# Designing a minibinder against a META domain-containing protein

The surface that the binder covers on this META domain-containing protein from Shewanella sairae is a patch of β-strands running into a loop. It offers a phenylalanine ring for nonpolar contact, backbone groups available for strand pairing, and positively charged arginine and lysine side chains.

Target sequence: MKKLMLASTILLLSGCQSLSSENLETAIIGDWQIESVMGTPVVDSPASLKFDVDGRVAGNNSCNNFFGQYGVEGNDIKLTAKGSTRMMCPESLMRQANSIDRAIPLIALGETNMGQLELLDVTGKTVFVLNKL

Starting design, a 71-residue minibinder: DIMTATQPFLLEDGSLHIVTFDATPEQYDEVMRLFREELRKRNLTGKEQMELFMDLLIDNDVKFVIDIYPN

A model of the two together, with the target as the first chain:
Amino acid sequence: MKKLMLASTILLLSGCQSLSSENLETAIIGDWQIESVMGTPVVDSPASLKFDVDGRVAGNNSCNNFFGQYGVEGNDIKLTAKGSTRMMCPESLMRQANSIDRAIPLIALGETNMGQLELLDVTGKTVFVLNKL
Amino acid sequence: DIMTATQPFLLEDGSLHIVTFDATPEQYDEVMRLFREELRKRNLTGKEQMELFMDLLIDNDVKFVIDIYPN
Repeated sequence: MKKLMLASTILLLSGCQSLSSENLETAIIGDWQIESVMGTPVVDSPASLKFDVDGRVAGNNSCNNFFGQYGVEGNDIKLTAKGSTRMMCPESLMRQANSIDRAIPLIALGETNMGQLELLDVTGKTVFVLNKL
Repeated sequence: DIMTATQPFLLEDGSLHIVTFDATPEQYDEVMRLFREELRKRNLTGKEQMELFMDLLIDNDVKFVIDIYPN
């Protein structure tokens, strides 16, 4: 007949407020527009990444959709593409798509700040800049 | 022994999506077993069937490509 979890609940509520903004694992969830790759602006395309809670990642590289998995541990992040479409696009979109594809395996670290996500290589160099959709 | 296999999906817009993947016989059998098992339990659209199949390939560390043939 012990139903007094209320006192413990109050303390837990205080803790919950401190969790919200610094954790890459939770902050990365959702849809992100790719603004730049390796310092070059992404133009004229719907290039994007979507991170799901189940460890799935999907995206568009400017031409093709791709699908795979990701893992986060602290600020460490790794994306592994497993499949993709193989449509043909105009040459400029194909070059941009190739740049995005080649950059994905370089990702090693992530940081979020006010609706922006930066994905960085092992040396801390910016690989992607993304904005929350 | 890696083998190349295909699995077609006809989507609601009439497009045909062909998934091509390289798998060992063991990976192939496991993916197909799980896929058929889920299809018996669920009424899935063509798109949902393809999404399920892609998830099974990813879970089993099998890479794939998708060719799209419009309606």

All structures here are computed, and so is every verdict on whether a substitution strengthens, weakens or maintains binding; nothing is measured.

At the start, the binder's third strand pairs with the target, with Phe64 and Ile66 making backbone hydrogen bonds to the stretch from target Lys82 to Arg86. The binder's second helix lays Met54 and Ile58 against target Phe67, while acidic binder residues meet target Arg56, Lys82 and Arg86. Each trial alters the template, meaning the best design so far, and only an improvement replaces it.

## Trial 1: F64L/I66L

Judged against the template, the F64L/I66L variant's predicted hold on the target is far looser. In the template, both third-strand residues touch target Phe67, and with the leucines the binder can no longer be placed reliably. Leucine is still hydrophobic, so shape probably matters at one or both positions.

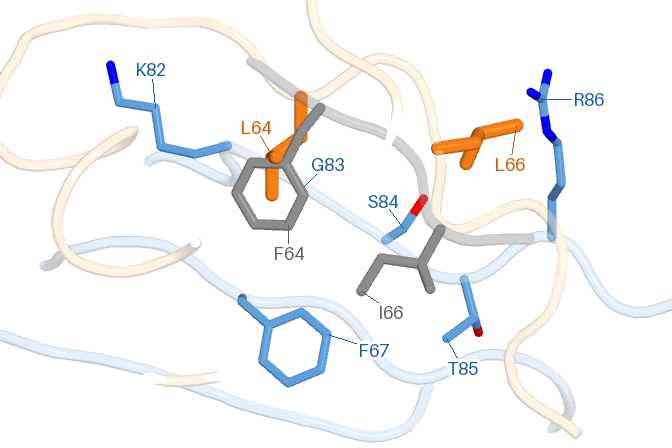
F64L/I66L laid onto the earlier design's pose, with old side chains gray, new ones orange, and target Phe67 and Lys82 through Arg86 blue. The close-ups each come from a single predicted structure, whose polar contacts are dashed; the description keeps to bonds found in a majority of the models.

## Trial 2: P25E/M54I

The model suggests that P25E/M54I leaves affinity about where it was. Binder position 25, in the first helix, makes no lasting contact with the target as either proline or glutamate. In the second helix, Ile54 rests against target Phe67 as methionine does, so another sizeable nonpolar side chain seems acceptable there. The template stays.

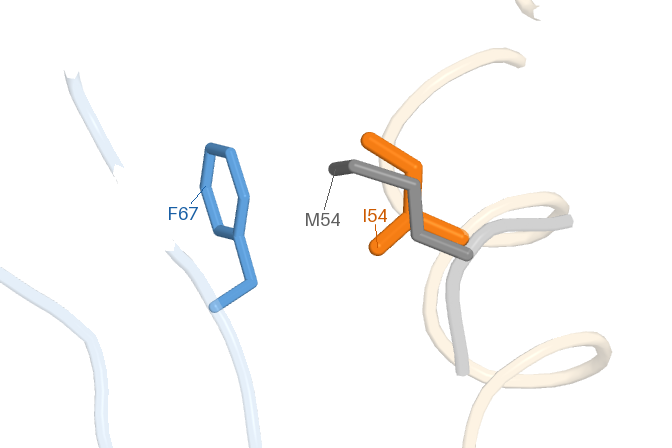
M54I beside target Phe67.

## Trial 3: M3F

Checked in silico, M3F looks like a large upgrade. Neither methionine nor phenylalanine at this site in the binder's first strand touches the target consistently, so the contacts do not explain the gain. Better packing within the binder is one possibility. M3F is carried forward.

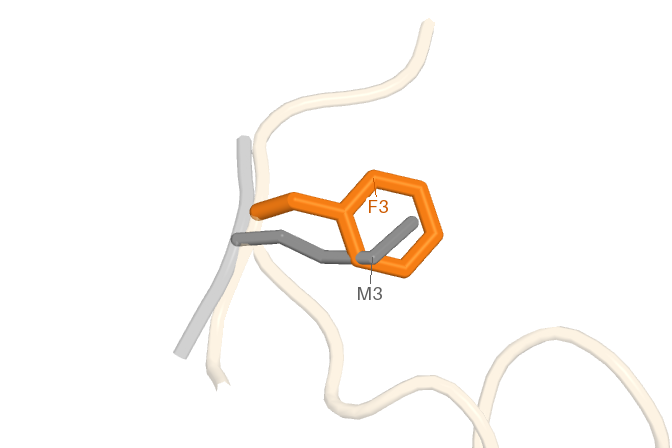
M3F, with no target residue near enough to be drawn.

## Trial 4: D55P/D67E

The D55P/D67E variant's computed hold is looser than the template's. Asp55, in the binder's second helix, makes a salt bridge and a backbone hydrogen bond with target Arg56. Proline merely leans on that arginine, and binder Ile58 loses touch with it. On the third strand, Glu67 keeps the salt bridge to target Arg86. Proline may strain the helix, but the longer acid could also contribute.

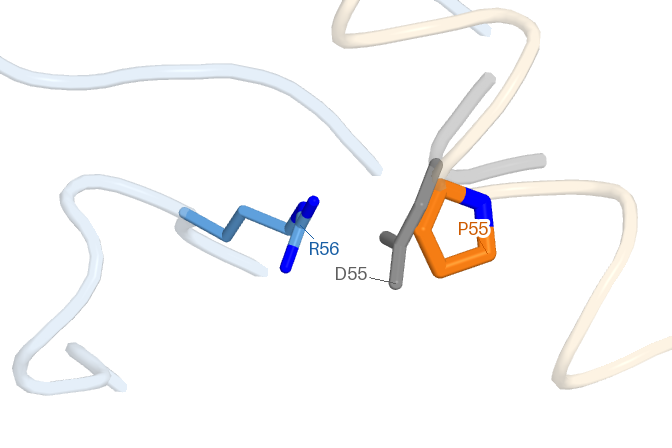
D55P beside target Arg56.

## Trial 5: F64V/D67Y

The model suggests that F64V/D67Y leaves affinity far lower than before. No dependable bound arrangement emerges for this pair of third-strand substitutions. Valine lacks the reach of binder Phe64, which lies against target Phe67, Lys82 and Gly83, and tyrosine lacks the charge that pairs binder Asp67 with target Arg86. Either loss could be responsible.

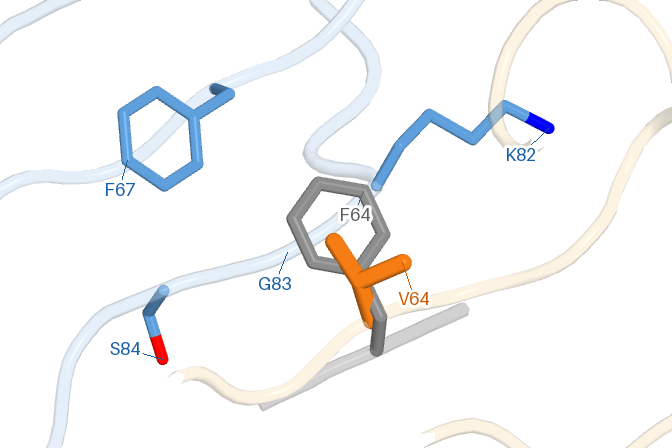
F64V with target Phe67, Lys82, Gly83 and Ser84.

## Trial 6: I58M/I66K

In silico, I58M/I66K looks like a large downgrade. In the template, Ile58 of the second helix nestles among target Arg56, Phe67, Gly68, Gln69 and Lys82, while Ile66 of the third strand meets target Phe67 and Thr85. The variant's position on the target is uncertain. A lysine charge beside the target's aromatic ring, on an already positive surface, is plausibly costly, and flexible methionine may also fit less well.

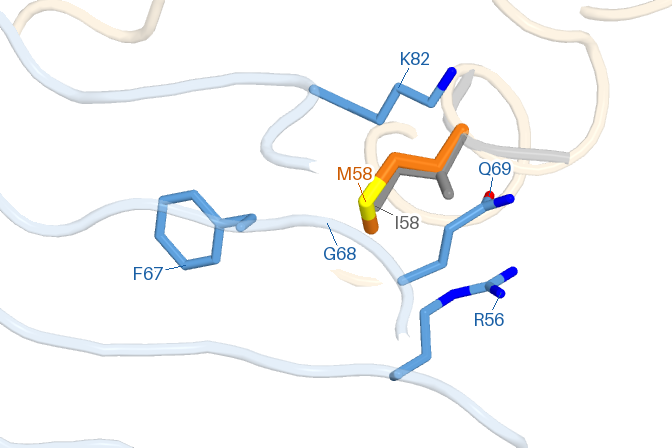
I58M laid onto the earlier design's pose, among target Arg56, Phe67, Gly68, Gln69 and Lys82.

## Trial 7: F64V/V65I

Against the template, F64V/V65I is predicted to hold the target far more loosely. These third-strand neighbours have different partners: binder Phe64 reaches target Phe67, whereas Val65 lies along target Arg86. The model cannot settle on a complex for the variant. Loss of the Phe64 ring is shared with trials 1 and 5, which makes it the likelier cause.

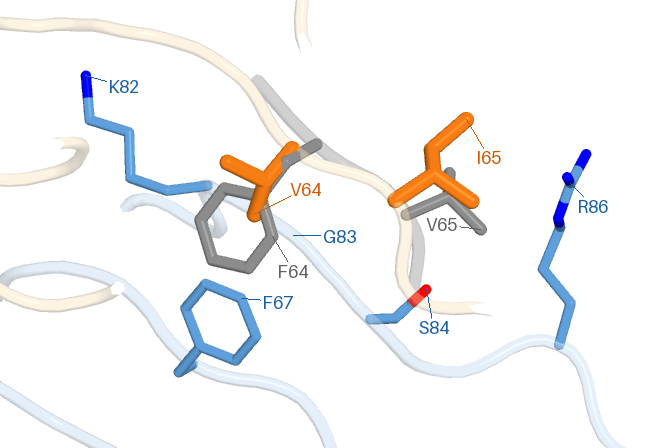
F64V/V65I with target Phe67, Lys82, Gly83, Ser84 and Arg86.

## Trial 8: K63N/V65I

The model suggests that K63N/V65I leaves affinity higher than before. Asn63, in the loop before the binder's third strand, keeps lysine's contact with target Lys82, and Ile65 keeps valine's with target Arg86. Binder Ile68 also regains a contact with target Thr85 seen in the starting design.

Removing a positive charge beside target Lys82 may ease repulsion, and isoleucine may cover more of the arginine's hydrocarbon stem, though the two effects cannot be separated. Seeing V65I accepted here also points toward F64V as the trouble in trial 7. Both substitutions join the template.

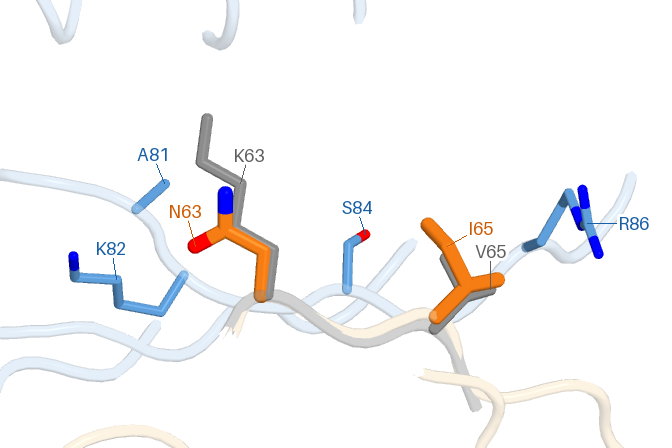
K63N/V65I with target Ala81, Lys82, Ser84 and Arg86.

## Trial 9: F64L/D67N

Checked computationally, F64L/D67N looks like a major step down. On the binder's third strand, leucine replaces the ring that meets target Phe67, and neutral asparagine replaces the acid paired with target Arg86. No trustworthy complex results. The outcome again fits a need for phenylalanine at binder position 64, although the lost charge is a competing explanation.

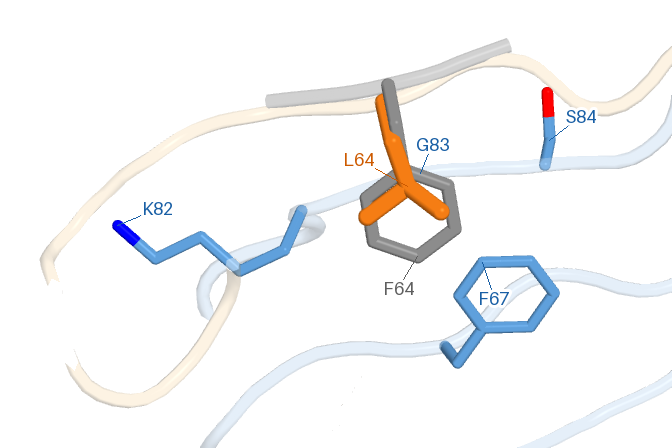
F64L with target Phe67, Lys82, Gly83 and Ser84.

## Trial 10: D29E/N71Q

Judged against the template, the D29E/N71Q variant's modelled hold is firmer. Binder position 29 lies in the first helix and position 71 at the chain's end, and each substitution adds a methylene while keeping the functional group. Neither site steadily engages the target before or after, so the contacts offer no explanation. Both are carried forward.

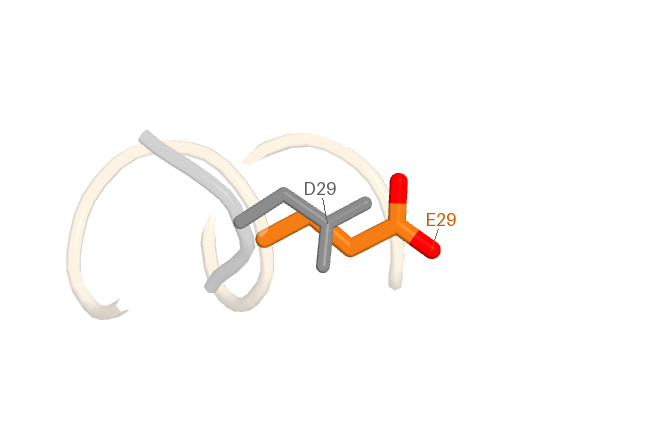
D29E, with no target residue close enough to appear.

## Trial 11: D55Y/N63E

According to the model, D55Y/N63E leaves affinity roughly unchanged. In the binder's second helix, Tyr55 rests against target Arg56 in place of aspartate's salt bridge and backbone hydrogen bond, and Ile58 loses contact with that arginine. In the loop, Glu63 touches target Lys82 as asparagine does. The Asp55 salt bridge may be dispensable, or its loss may be offset by tyrosine packing or by the new negative charge near the lysine. The template is kept.

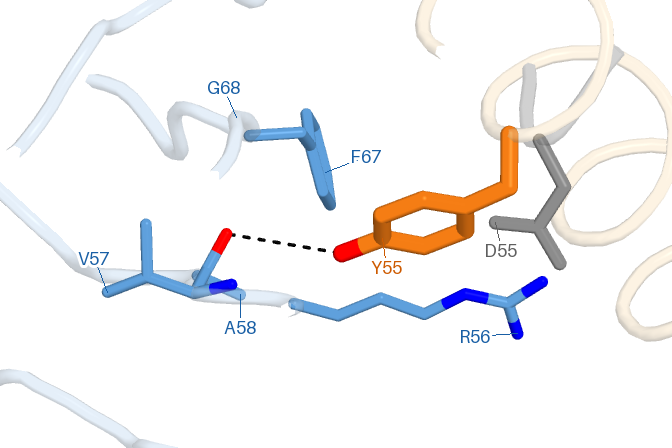
D55Y with target Arg56, Val57, Ala58, Phe67 and Gly68.

## Trial 12: I58S/I66F

In silico, I58S/I66F appears to be a severe downgrade. The variant finds no convincing seat on the target. Small, polar serine would probably leave a gap where Ile58 of the binder's helix covers target Phe67 and its neighbours. Phenylalanine at strand position 66 may meanwhile crowd target Phe67 and Thr85.

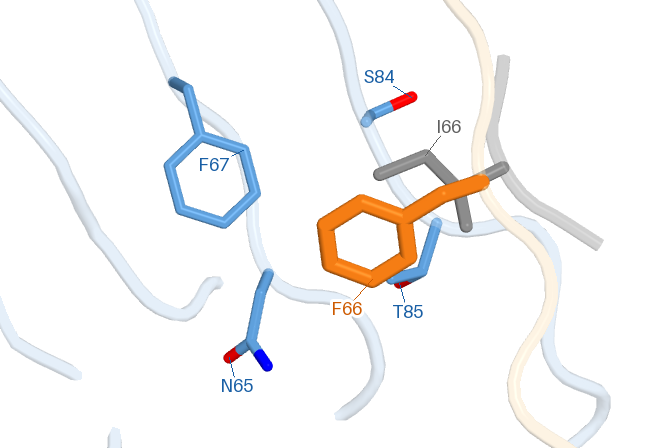
I66F with target Asn65, Phe67, Ser84 and Thr85.

## Trial 13: M54A/N63G

The M54A/N63G variant's predicted hold is far looser than the template's. Alanine in the binder's second helix gives up methionine's steady contact with target Phe67, and glycine in the loop only grazes target Lys82. Binder Asp55 gains some packing against target Arg56, evidently too little to compensate. Since isoleucine is tolerated at position 54, nonpolar bulk may be what is missing, though glycine could also make the loop too flexible.

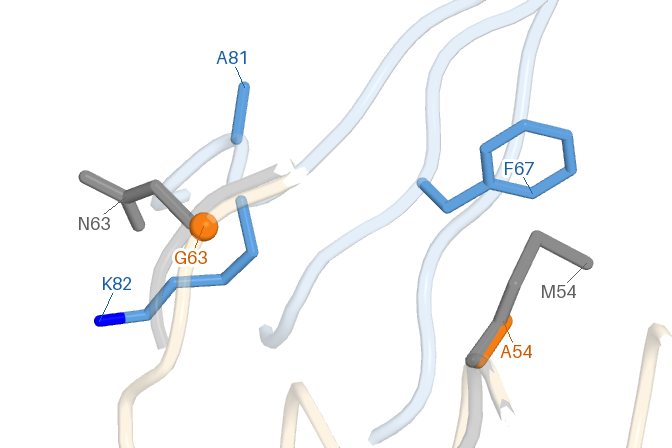
M54A/N63G with target Phe67, Ala81 and Lys82.

## Trial 14: I58Y/I65N

The model puts affinity far lower than before with I58Y/I65N. It gives no reliable picture of the new contacts. Tyrosine may be too large for the site that the binder's helical Ile58 fills beside target Phe67 and Gly68. On the third strand, asparagine offers less nonpolar surface to target Arg86 than Ile65 does.

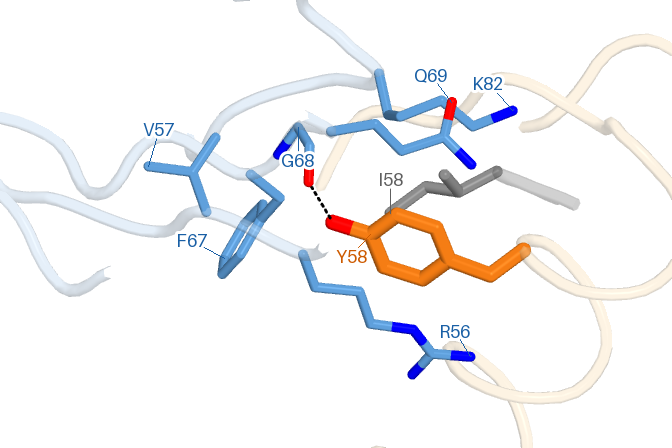
I58Y among target Arg56, Val57, Phe67, Gly68, Gln69 and Lys82.

## Trial 15: I65V/D67E

Checked in silico, I65V/D67E looks like a large downgrade. Both third-strand residues keep their roles, with Val65 lying against target Arg86 and Glu67 forming a salt bridge to it, so the contacts do not account for the drop. Trial 8 is consistent with a preference for isoleucine at position 65, and trial 4 with one for aspartate at 67, but neither isolates the effect.

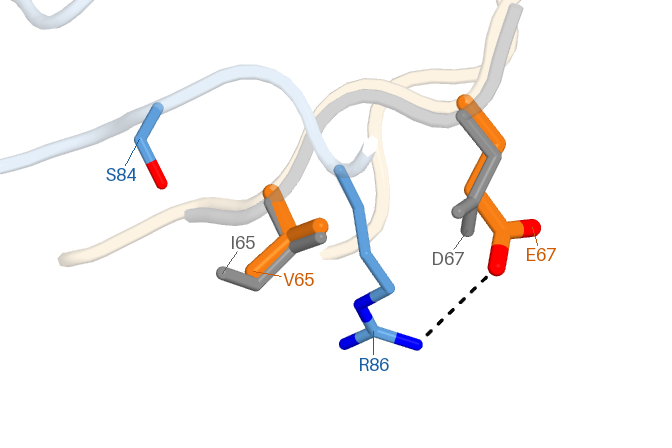
I65V/D67E with target Ser84 and Arg86.

## Trial 16: D59Q/D61E

Compared with the template, D59Q/D61E is expected to hold the target more loosely. Asp59, in the binder's second helix, forms a salt bridge with target Arg56, which neutral glutamine scarcely reaches. In the following loop, Glu61 preserves aspartate's salt bridge to target Lys82. The lost charge pair is the simpler explanation, although the longer side chain at position 61 may play a part.

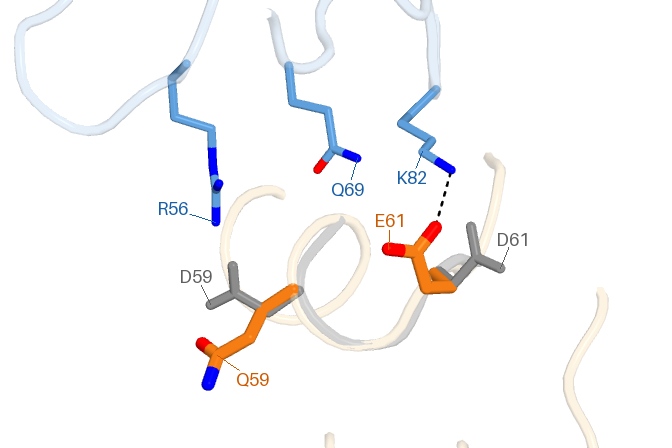
D59Q/D61E with target Arg56, Gln69 and Lys82.

## Trial 17: N63Q/I66Y

The model suggests that N63Q/I66Y leaves affinity much lower than before. How this variant would sit on the target is unresolved. Glutamine is a modest change in the binder loop beside target Lys82, whereas tyrosine puts a large ring where the strand's Ile66 meets target Phe67 and Thr85. Leucine, lysine and phenylalanine at position 66 also accompany large losses, suggesting that isoleucine's compact, β-branched shape matters.

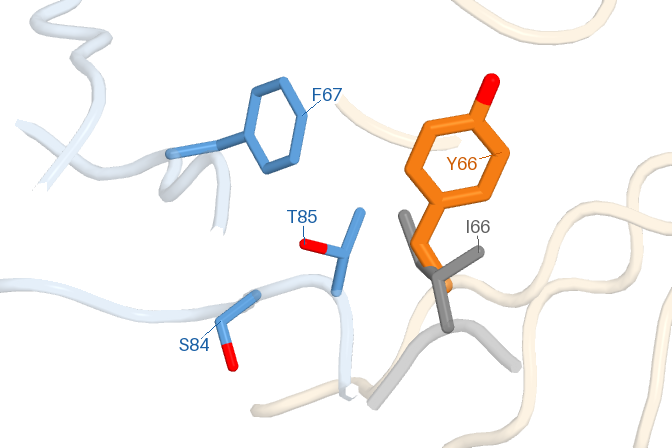
I66Y with target Phe67, Ser84 and Thr85.

## Trial 18: I65Q

Assessed computationally, I65Q looks like a steep downgrade. Glutamine on the binder's third strand still lies against target Arg86 and even adds a hydrogen bond to target Ser84. That bond may not repay the cost of stripping water from an amide, and glutamine favors strands less than isoleucine does. An added contact need not make a better design.

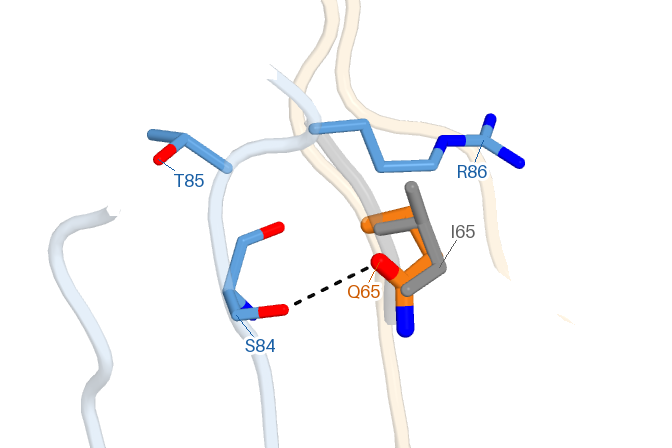
I65Q with target Ser84, Thr85 and Arg86.

## The final design and what the target wants

The best design is the template established in trial 10. It carries M3F/D29E/K63N/V65I/N71Q, is predicted to be far better than the start, and has a confidently modelled interface.

Final sequence: DIFTATQPFLLEDGSLHIVTFDATPEQYEEVMRLFREELRKRNLTGKEQMELFMDLLIDNDVNFIIDIYPQ

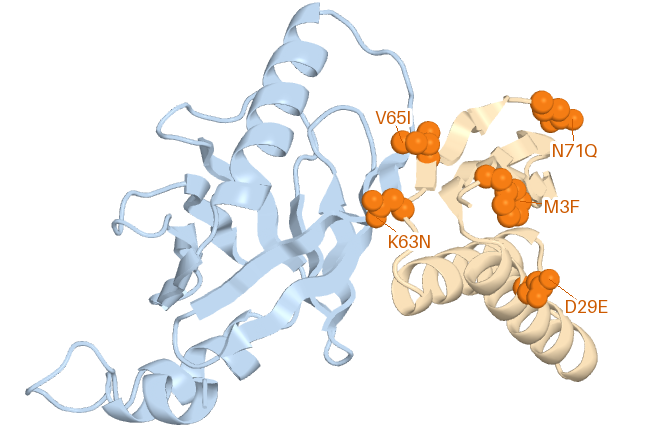
The whole final complex, with the target pale blue, the binder pale orange, and side chains that differ from the start as orange spheres.

The predictions favor a binder strand paired with the backbone of target Lys82, Ser84 and Arg86, together with a closely fitted nonpolar cluster around target Phe67. On the binder, that means phenylalanine at 64, isoleucine at 58 and 66, and methionine or isoleucine at 54. Every variant altering 58, 64 or 66 fares far worse, although each carries a second substitution. Along the strand, isoleucine is favored at 65 against target Arg86, and binder Ile68 covers target Thr85.

Around this cluster, the predictions favor keeping binder Asp59, Asp61 and Asp67 opposite target Arg56, Lys82 and Arg86, respectively. Binder positions 55 and 63 allow some freedom, with aspartate and asparagine doing about as well as tyrosine and glutamate together. Phe3 and the Glu29/Gln71 pair help without steady target contact, so the rest of the binder deserves attention too.

The predictions argue against shrinking, enlarging or charging the nonpolar cluster, and against a polar side chain at 65. More tentatively, they disfavor proline at 55, glycine at 63, a neutral residue at 59 and a longer acid at 67.